Engineer: How does a helical minibinder grip a site made of loops and strands, where exposed backbone needs polar partners and nonpolar side chains need cover? The target is a nuclear transport factor 2 family protein from Pseudomonadota.

Target sequence: MTREDYENYLRLFNAKDYDAVFNHFTDDCEVVFAGYCFQGKDTIRKFYDFFHAHTKETITLQRFVAGDDTVALEAIVRLEGLKTITPEMMAAMGMPRLAAMPEGGLFEMQQFIHYHLENGKFKRAMCAIFEPGTEVISSLP

Starting binder: GLSTKEIRQALKRKGLQERYTALLKGKSAAKQEKIRRLYAHLYVIAQRAAAEGGLSDEQIERKLARVKRRYPDVYEEVAALFQ

The predicted pose of the binder on its target:
């Protein structure tokens, strides 16, 4: 998989063309995000339907590295609240630890995303949020 | 300033969305973006502070101090919504 191949995939994701998106995944795919593992296309699609009905998610690629069966990247993820997702709604969905999102709110975060490939398709996507706000330490006693 | 007791109760109060919308009105685009970012962070802190087995007072204080340091010019206005 080249950077250009991934950017084409990302355009489909950002456009929320889920039929085309899931053609890039194996039938037994998994997405790991925020302490939850979503197994299978139907489960992942149901989460995206709910989440993106309430939140505009835009992913912008920063850095990209690929091997034969692995893709590793850095991306900026921008989340804009369209409708409030309350703690009660997340609990009812079975995900009480997932962060709520208020209408009109804005999150922008860096994520490190790793993909495992099987026959050129995504078998597993693992998303890690990198929390900014590092303090510079240029010397130690 | 915004106390740990206040943020633990903030999401139970009615009218938060209406007060937030009113706060944004008339602000520059750049200021609105800062307010939107801080509001989202405080909302999640409030969610976690209210949760059973959630944040301790010390953890809440550290999280509030961090967002205040990050958004010093809009913190007072936005934090007031949660009081």
């Amino acid at each position: 998989m080249t950077r250009e191949d991934y950017e084409n995939y990302l355009r489909l994701f950002n456009a929320k063309d889920y039929d085309a998106v899931f053609n890039h995944f194996t039938d037994d795919c998994e997405v790991v995000f925020a302490g939850y593992c979503f197994q299978g296309k139907d489960t992942i699609r149901k989460f995206y339907d709910f989440f993106h009905a309430h939140t505009k998610e835009t992913i912008t690629l920063q850095r990209f590295v690929a091997g034969d069966d692995t893709v590793a990247l850095e991306a900026i993820v921008r989340l804009e609240g369209l409708k409030t997702i309350t703690p009660e709604m997340m609990a009812a969905m079975g995900m009480p630890r997932l962060a709520a999102m208020p209408e009109g709110g804005l999150f922008e975060m860096q994520q490190f995303i790793h993909y495992h490939l099987e026959n050129g398709k995504f078998k597993r996507a693992m998303c890690a949020i990198f929390e900014p706000g590092t303090e510079v330490i240029s010397s130690l006693p | 300033g915004l106390s740990t007791k206040e943020i633990r109760q903030a999401l139970k109060r009615k009218g938060l969305q209406e007060r937030y919308t009113a706060l944004l009105k008339g602000k520059s685009a750049a200021k609105q973006e800062k307010i939107r970012r801080l509001y989202a962070h405080l909302y999640v802190i409030a969610q976690r502070a209210a949760a059973e087995g959630g944040l301790s007072d010390e953890q809440i204080e550290r999280k509030l101090a961090r967002v205040k340091r990050r958004y010093p010019d809009v913190y007072e206005e936005v934090a007031a919504l949660f009081q």

Analyst: Mainly through its third helix, which lies against the target's loop around P102 and strand around F107. All structures and effects here are inferred from computer predictions, not measured.

Engineer: Binder R37 touches target L106 and forms a salt bridge with E108, but sits near the like charge of R78. What is the expected effect of R37L?

Analyst: Essentially none is expected, so R37 stays. Leucine rests against target L106 and F107. Nonpolar contact and relief from repulsion may offset the lost salt bridge.

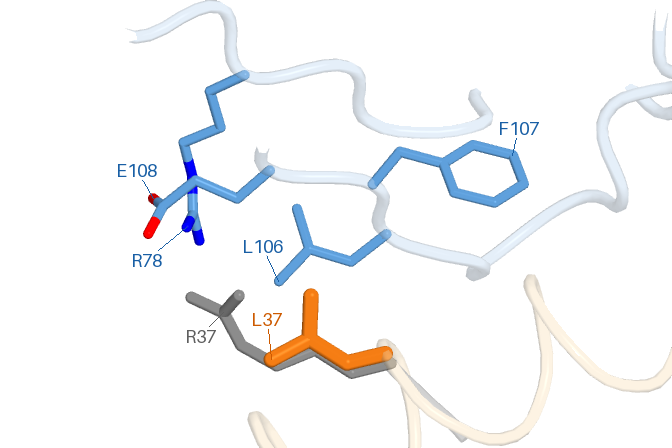
R37L beside target R78, L106, F107 and E108, with the old side chain gray, the new one orange and target residues blue. Only one of the repeated predictions is pictured each time, with dashes for its possible hydrogen bonds; the text goes by what most predictions agree on, which may be fewer bonds.

Engineer: Binder R19 has no lasting target contact, while E33 pairs with target R78 and touches L106. How does R19K with E33D look?

Analyst: Promising: predicted binding improves, and this design becomes the current lead. K19 also lacks a steady partner, and the shorter D33 loses the salt bridge and only grazes L106. These contacts don't explain the gain, and neither change can take sole credit.

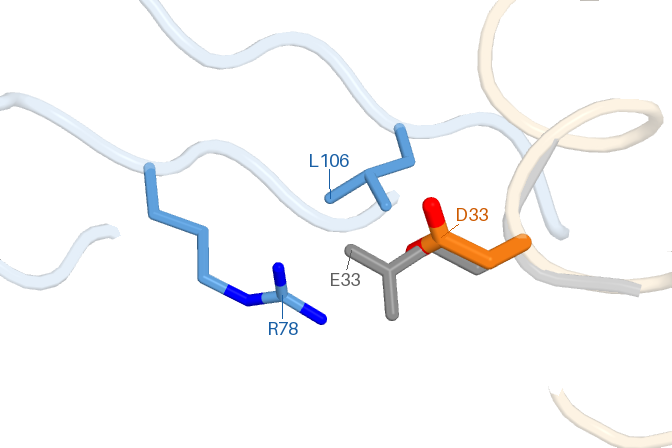
E33D beside target R78 and L106.

Engineer: Binder Y43 lies against target A100 and P102, and R37 against L106 and E108. Would R37I with Y43M leave binding unaffected?

Analyst: No, predicted binding drops sharply. I37 keeps only L106 and M43 only P102, while binder L11, Q17 and Y39 lose contacts, though D33 pairs with target R78. Losing the aromatic ring may matter, but the changes aren't separated.

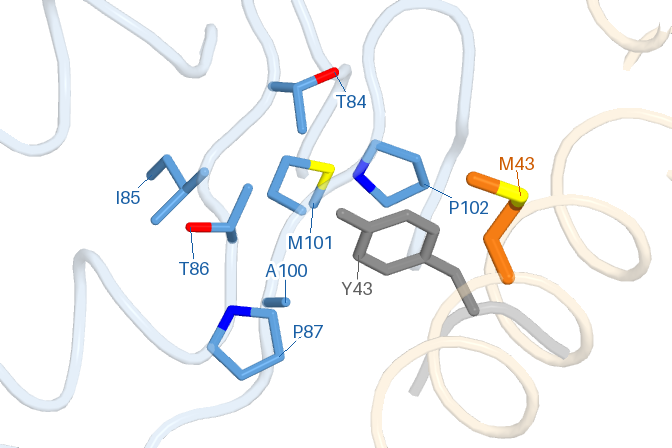
Y43M near target P87, A100 and P102.

Engineer: Binder Q17 touches target E103, and H41 touches F107. What should Q17V with H41L do?

Analyst: It is expected to diminish binding greatly. L41 still meets F107, but V17 loses E103, and binder Y43 leaves A100. Valine may be too short, though the lost histidine ring could also contribute.

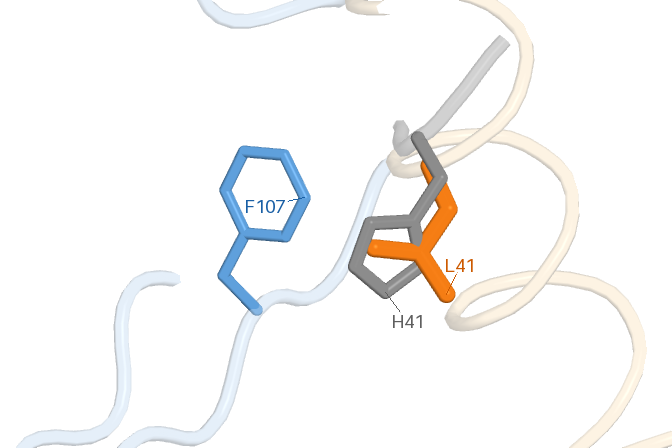
H41L beside target F107.

Engineer: How does Y43Q look alone, replacing the binder ring that covers target A100 and P102?

Analyst: Very poor: predicted binding deteriorates greatly, and the binder cannot be placed reliably. Aromatic rings sit well against proline, and a flexible amide probably cannot supply that surface.

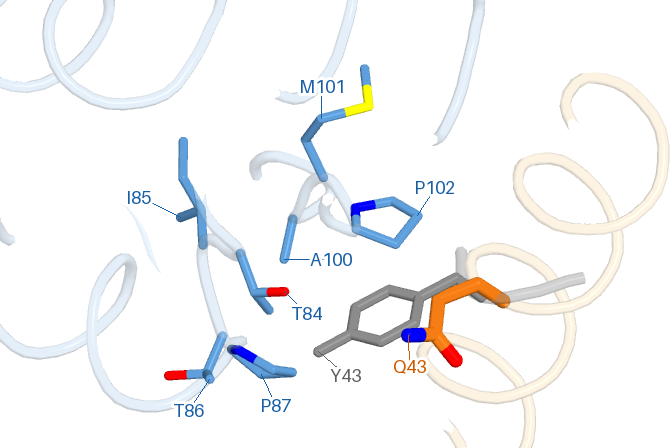
Y43Q near target P87, A100 and P102.

Engineer: Binder Q47 touches target P87, A99 and A100 and hydrogen-bonds to the backbone of L98 and A100. Is it true that Q47D makes no difference?

Analyst: No, modelled binding drops. D47 touches P87 and A100 without those hydrogen bonds, and binder L11 loses P87. Aspartate is shorter and cannot donate a hydrogen bond, which likely makes it a poorer match for this backbone.

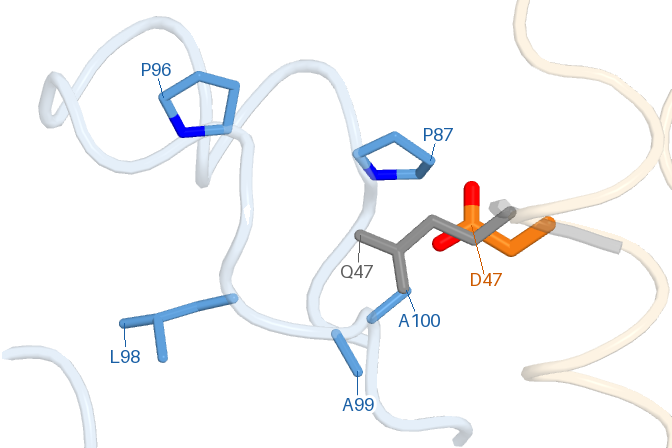
Q47D beside target P87, L98, A99 and A100.

Engineer: Binder Y39 rests on target P102. What is expected from Y39D together with Q47T, at that same backbone-binding glutamine?

Analyst: Much weaker binding is expected. D39 only brushes P102, and T47 keeps just P87. Binder L11 and Q17 lose their contacts, though Y43 reaches target M101. Both replacements may be too short for the loop.

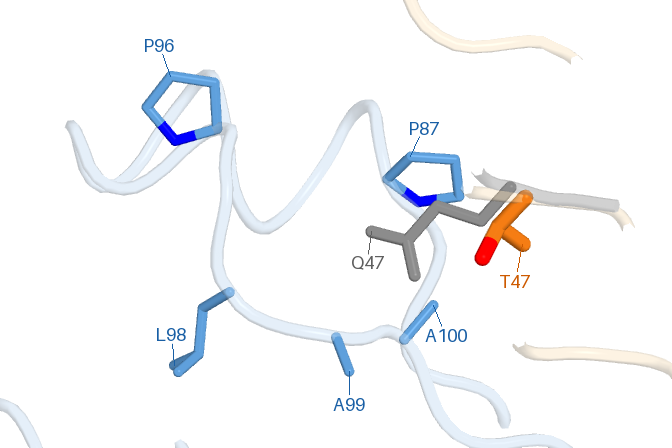
Q47T near target P87, L98, A99 and A100.

Engineer: Binder D33 grazes target L106, and A40 nestles against G105, L106 and F107. How does D33V with A40L look?

Analyst: Very poor; predicted binding falls steeply, with no dependable arrangement of the complex. Leucine may crowd the strand, although its effect isn't isolated.

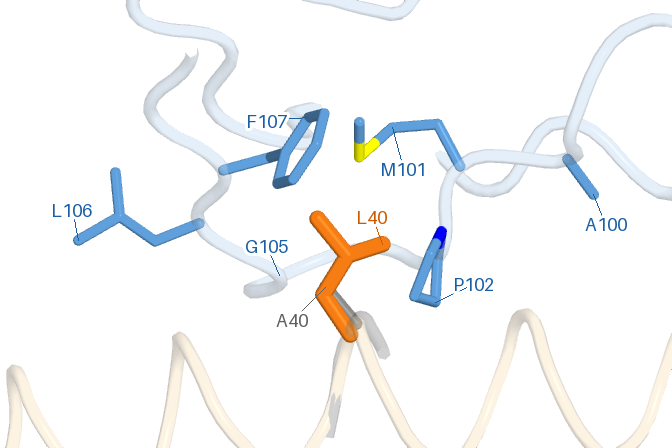
A40L near target G105, L106 and F107.

Engineer: Binder Y20 touches target G104 and hydrogen-bonds to its backbone, while Y43 covers A100 and P102. Would Y20N with Y43I leave binding as it is?

Analyst: No, it is predicted to drop greatly, and the binder's placement becomes uncertain. This fits a need for the ring at 43, but shrinking residue 20 may also cost something.

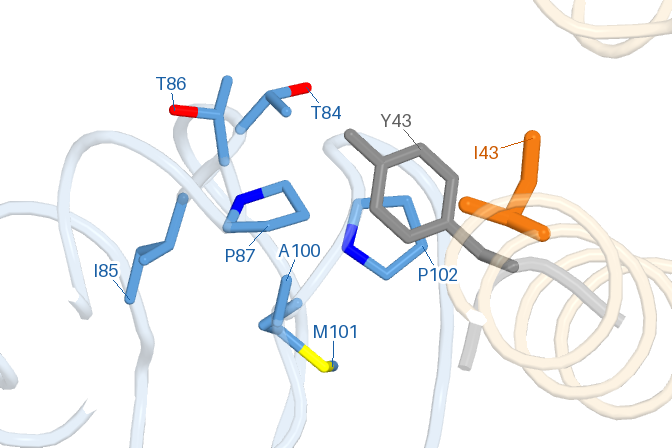
Y43I near target P87, A100 and P102.

Engineer: In the current lead, R66 on the fourth helix skims target G133. What effect should R66P have?

Analyst: It is expected to diminish binding. P66 makes no persistent target contact. With so little contact to lose, the likelier cause is proline disturbing the helix.

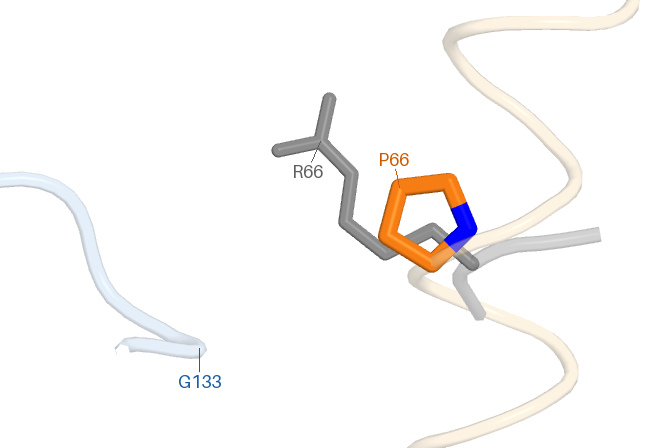
R66P near target G133.

Engineer: Binder R69, on that same helix, has no steady target partner. How does R69K look?

Analyst: Unremarkable, with predicted binding about unchanged, so R69 stays. K69 forms a salt bridge with target E135, and binder Y43 reaches P87. A peripheral charge pair may be worth little in water.

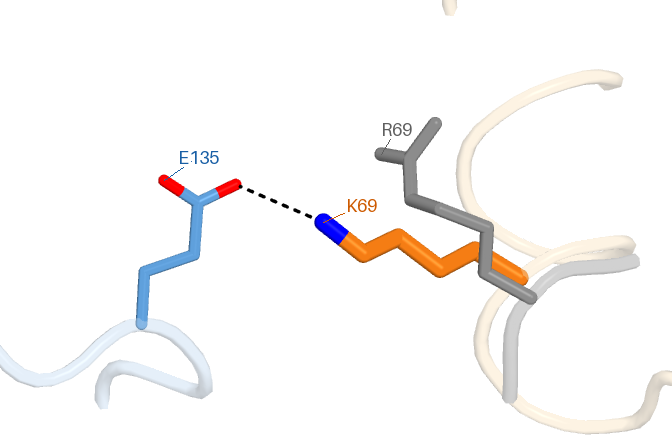
R69K beside target E135.

Engineer: Binder Q17 meets target E103, and R70 brushes P132. Is it true that Q17Y with R70F leaves binding unaffected?

Analyst: No, computed binding drops sharply. Y17 touches and hydrogen-bonds to E103, and F70 grazes target T134. Binder Y43 gains T84 but loses A100, L11 loses P87, and Q47 loses its bond to L98. The new rings may shift the binder off more valuable contacts.

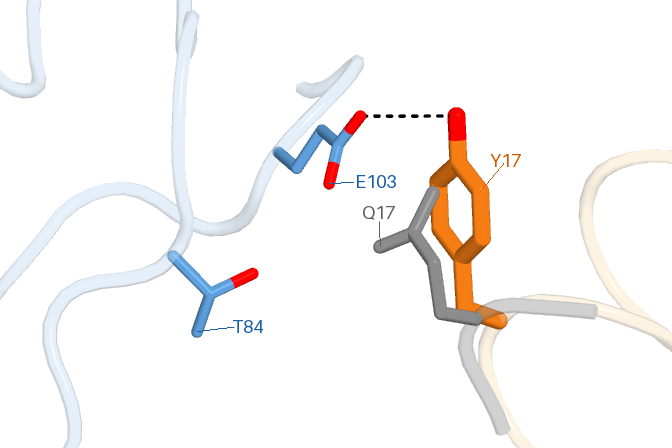
Q17Y near target T84 and E103.

Engineer: What is the expected effect of Y20F, which removes the binder hydroxyl bonded to the backbone of target G104?

Analyst: It is expected to enhance binding, and joins R19K and E33D in the current lead. F20 still lies against G104. Binder Q17 gains a hydrogen bond to the E103 backbone and Y43 reaches P87, while R36 loses some contact with L106. Removing the hydroxyl may let neighbouring residues settle better.

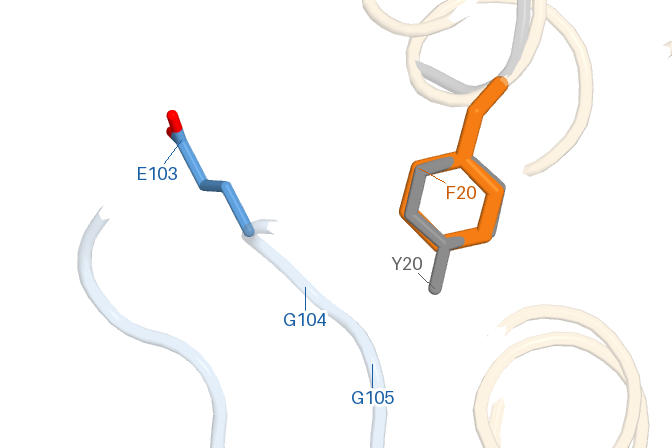
Y20F beside target E103, G104 and G105.

Engineer: Binder A40 now sits against target G105 and F107. How does A40S look?

Analyst: Poor; predicted binding deteriorates. S40 keeps F107 and hydrogen-bonds to the backbone of target L106, but loses G105, and binder Y43 leaves P87. The new bond may not repay burying a hydroxyl in so tight a space.

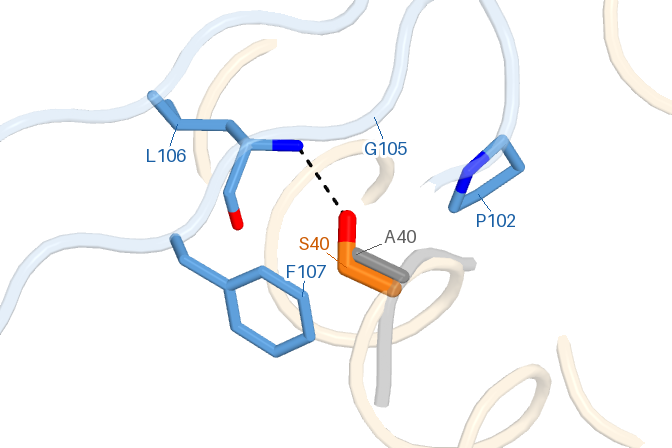
A40S beside target G105, L106 and F107.

Engineer: With binder A40 against that strand and Y43 on target P87, A100 and P102, would A40F with Y43E be neutral?

Analyst: No, predicted binding falls greatly. F40 meets target M101, P102 and F107, while E43 keeps only P102. Binder V44 loses F107, L11 loses P87, and Q47 loses its bond to L98. Bulk at 40 may wedge the helix away, and a charge at 43 probably suits the nonpolar patch badly.

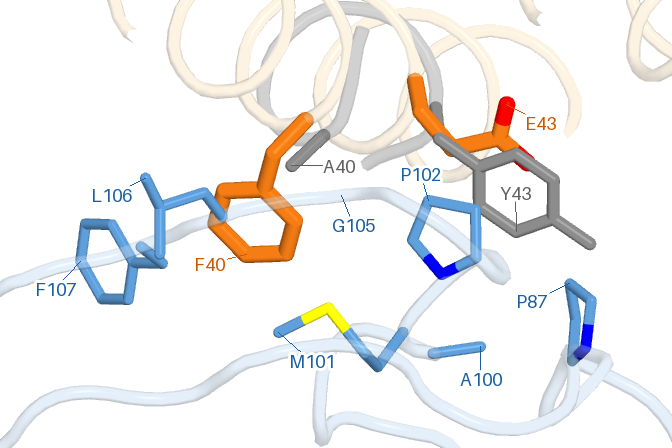
A40F and Y43E near target P87, M101, P102 and F107.

Engineer: Binder L11, on the first helix, touches target P87. What should L11M do?

Analyst: It is expected to diminish binding greatly. M11 still touches P87, but binder Y43 no longer does, and R69 pairs with target E135. Leucine's branched shape may matter, though the contacts don't explain so large a loss.

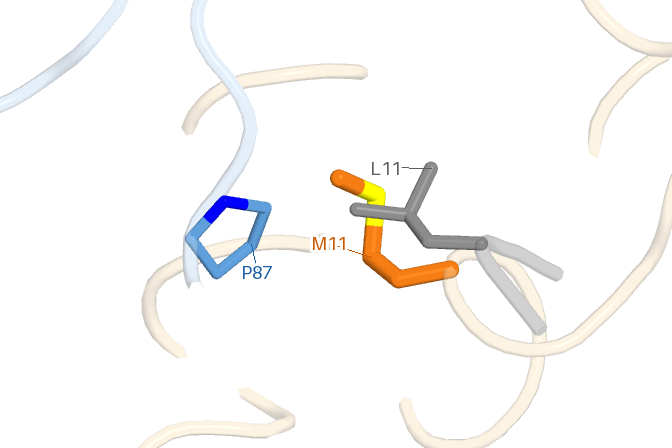
L11M beside target P87.

Engineer: Which design comes out best overall?

Analyst: The one carrying R19K, E33D and Y20F. It is predicted to bind far better than the start, with a confidently modelled interface.

Its sequence is: GLSTKEIRQALKRKGLQEKFTALLKGKSAAKQDKIRRLYAHLYVIAQRAAAEGGLSDEQIERKLARVKRRYPDVYEEVAALFQ

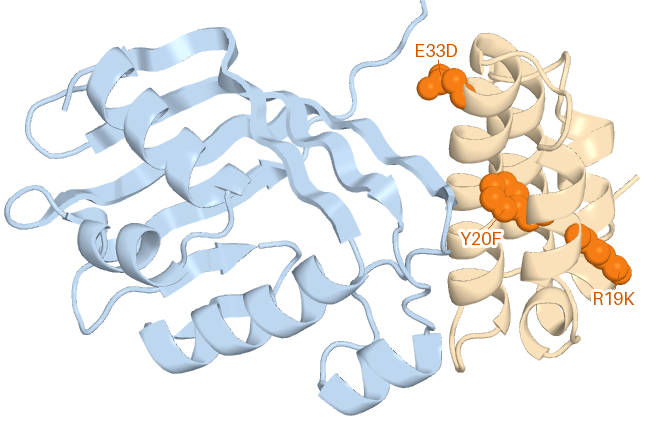
The final complex, with the target pale blue, the binder pale orange and side chains that differ from the start as orange spheres.

Engineer: What does this target want from a binder?

Analyst: The predictions favor a helix lying close along the target's loop and strand. On the binder, that means a small, nonpolar alanine at 40, an aromatic ring at 43 over target P87, A100 and P102, and glutamine at 47 to hydrogen-bond to the loop backbone. Alongside, they favor phenylalanine at 20 against target G104 and leucine at 11 against P87.

Binder Q17, Y39 and H41 look worth keeping, as do K19 and D33, though the evidence comes only from paired changes. Binder R36 pairs with target E80 and bonds to the strand backbone, V44 covers A99 and F107, and R48 bonds to the R97 backbone, but no design varies them. Binder position 37 tolerates leucine, and 69 lysine.

The predictions disfavor polarity and probably bulk at 40, losing the ring at 43, shorter side chains at 47, methionine at 11 and proline at 66. They favor preserving the close fit over adding a hydrogen bond that disturbs it.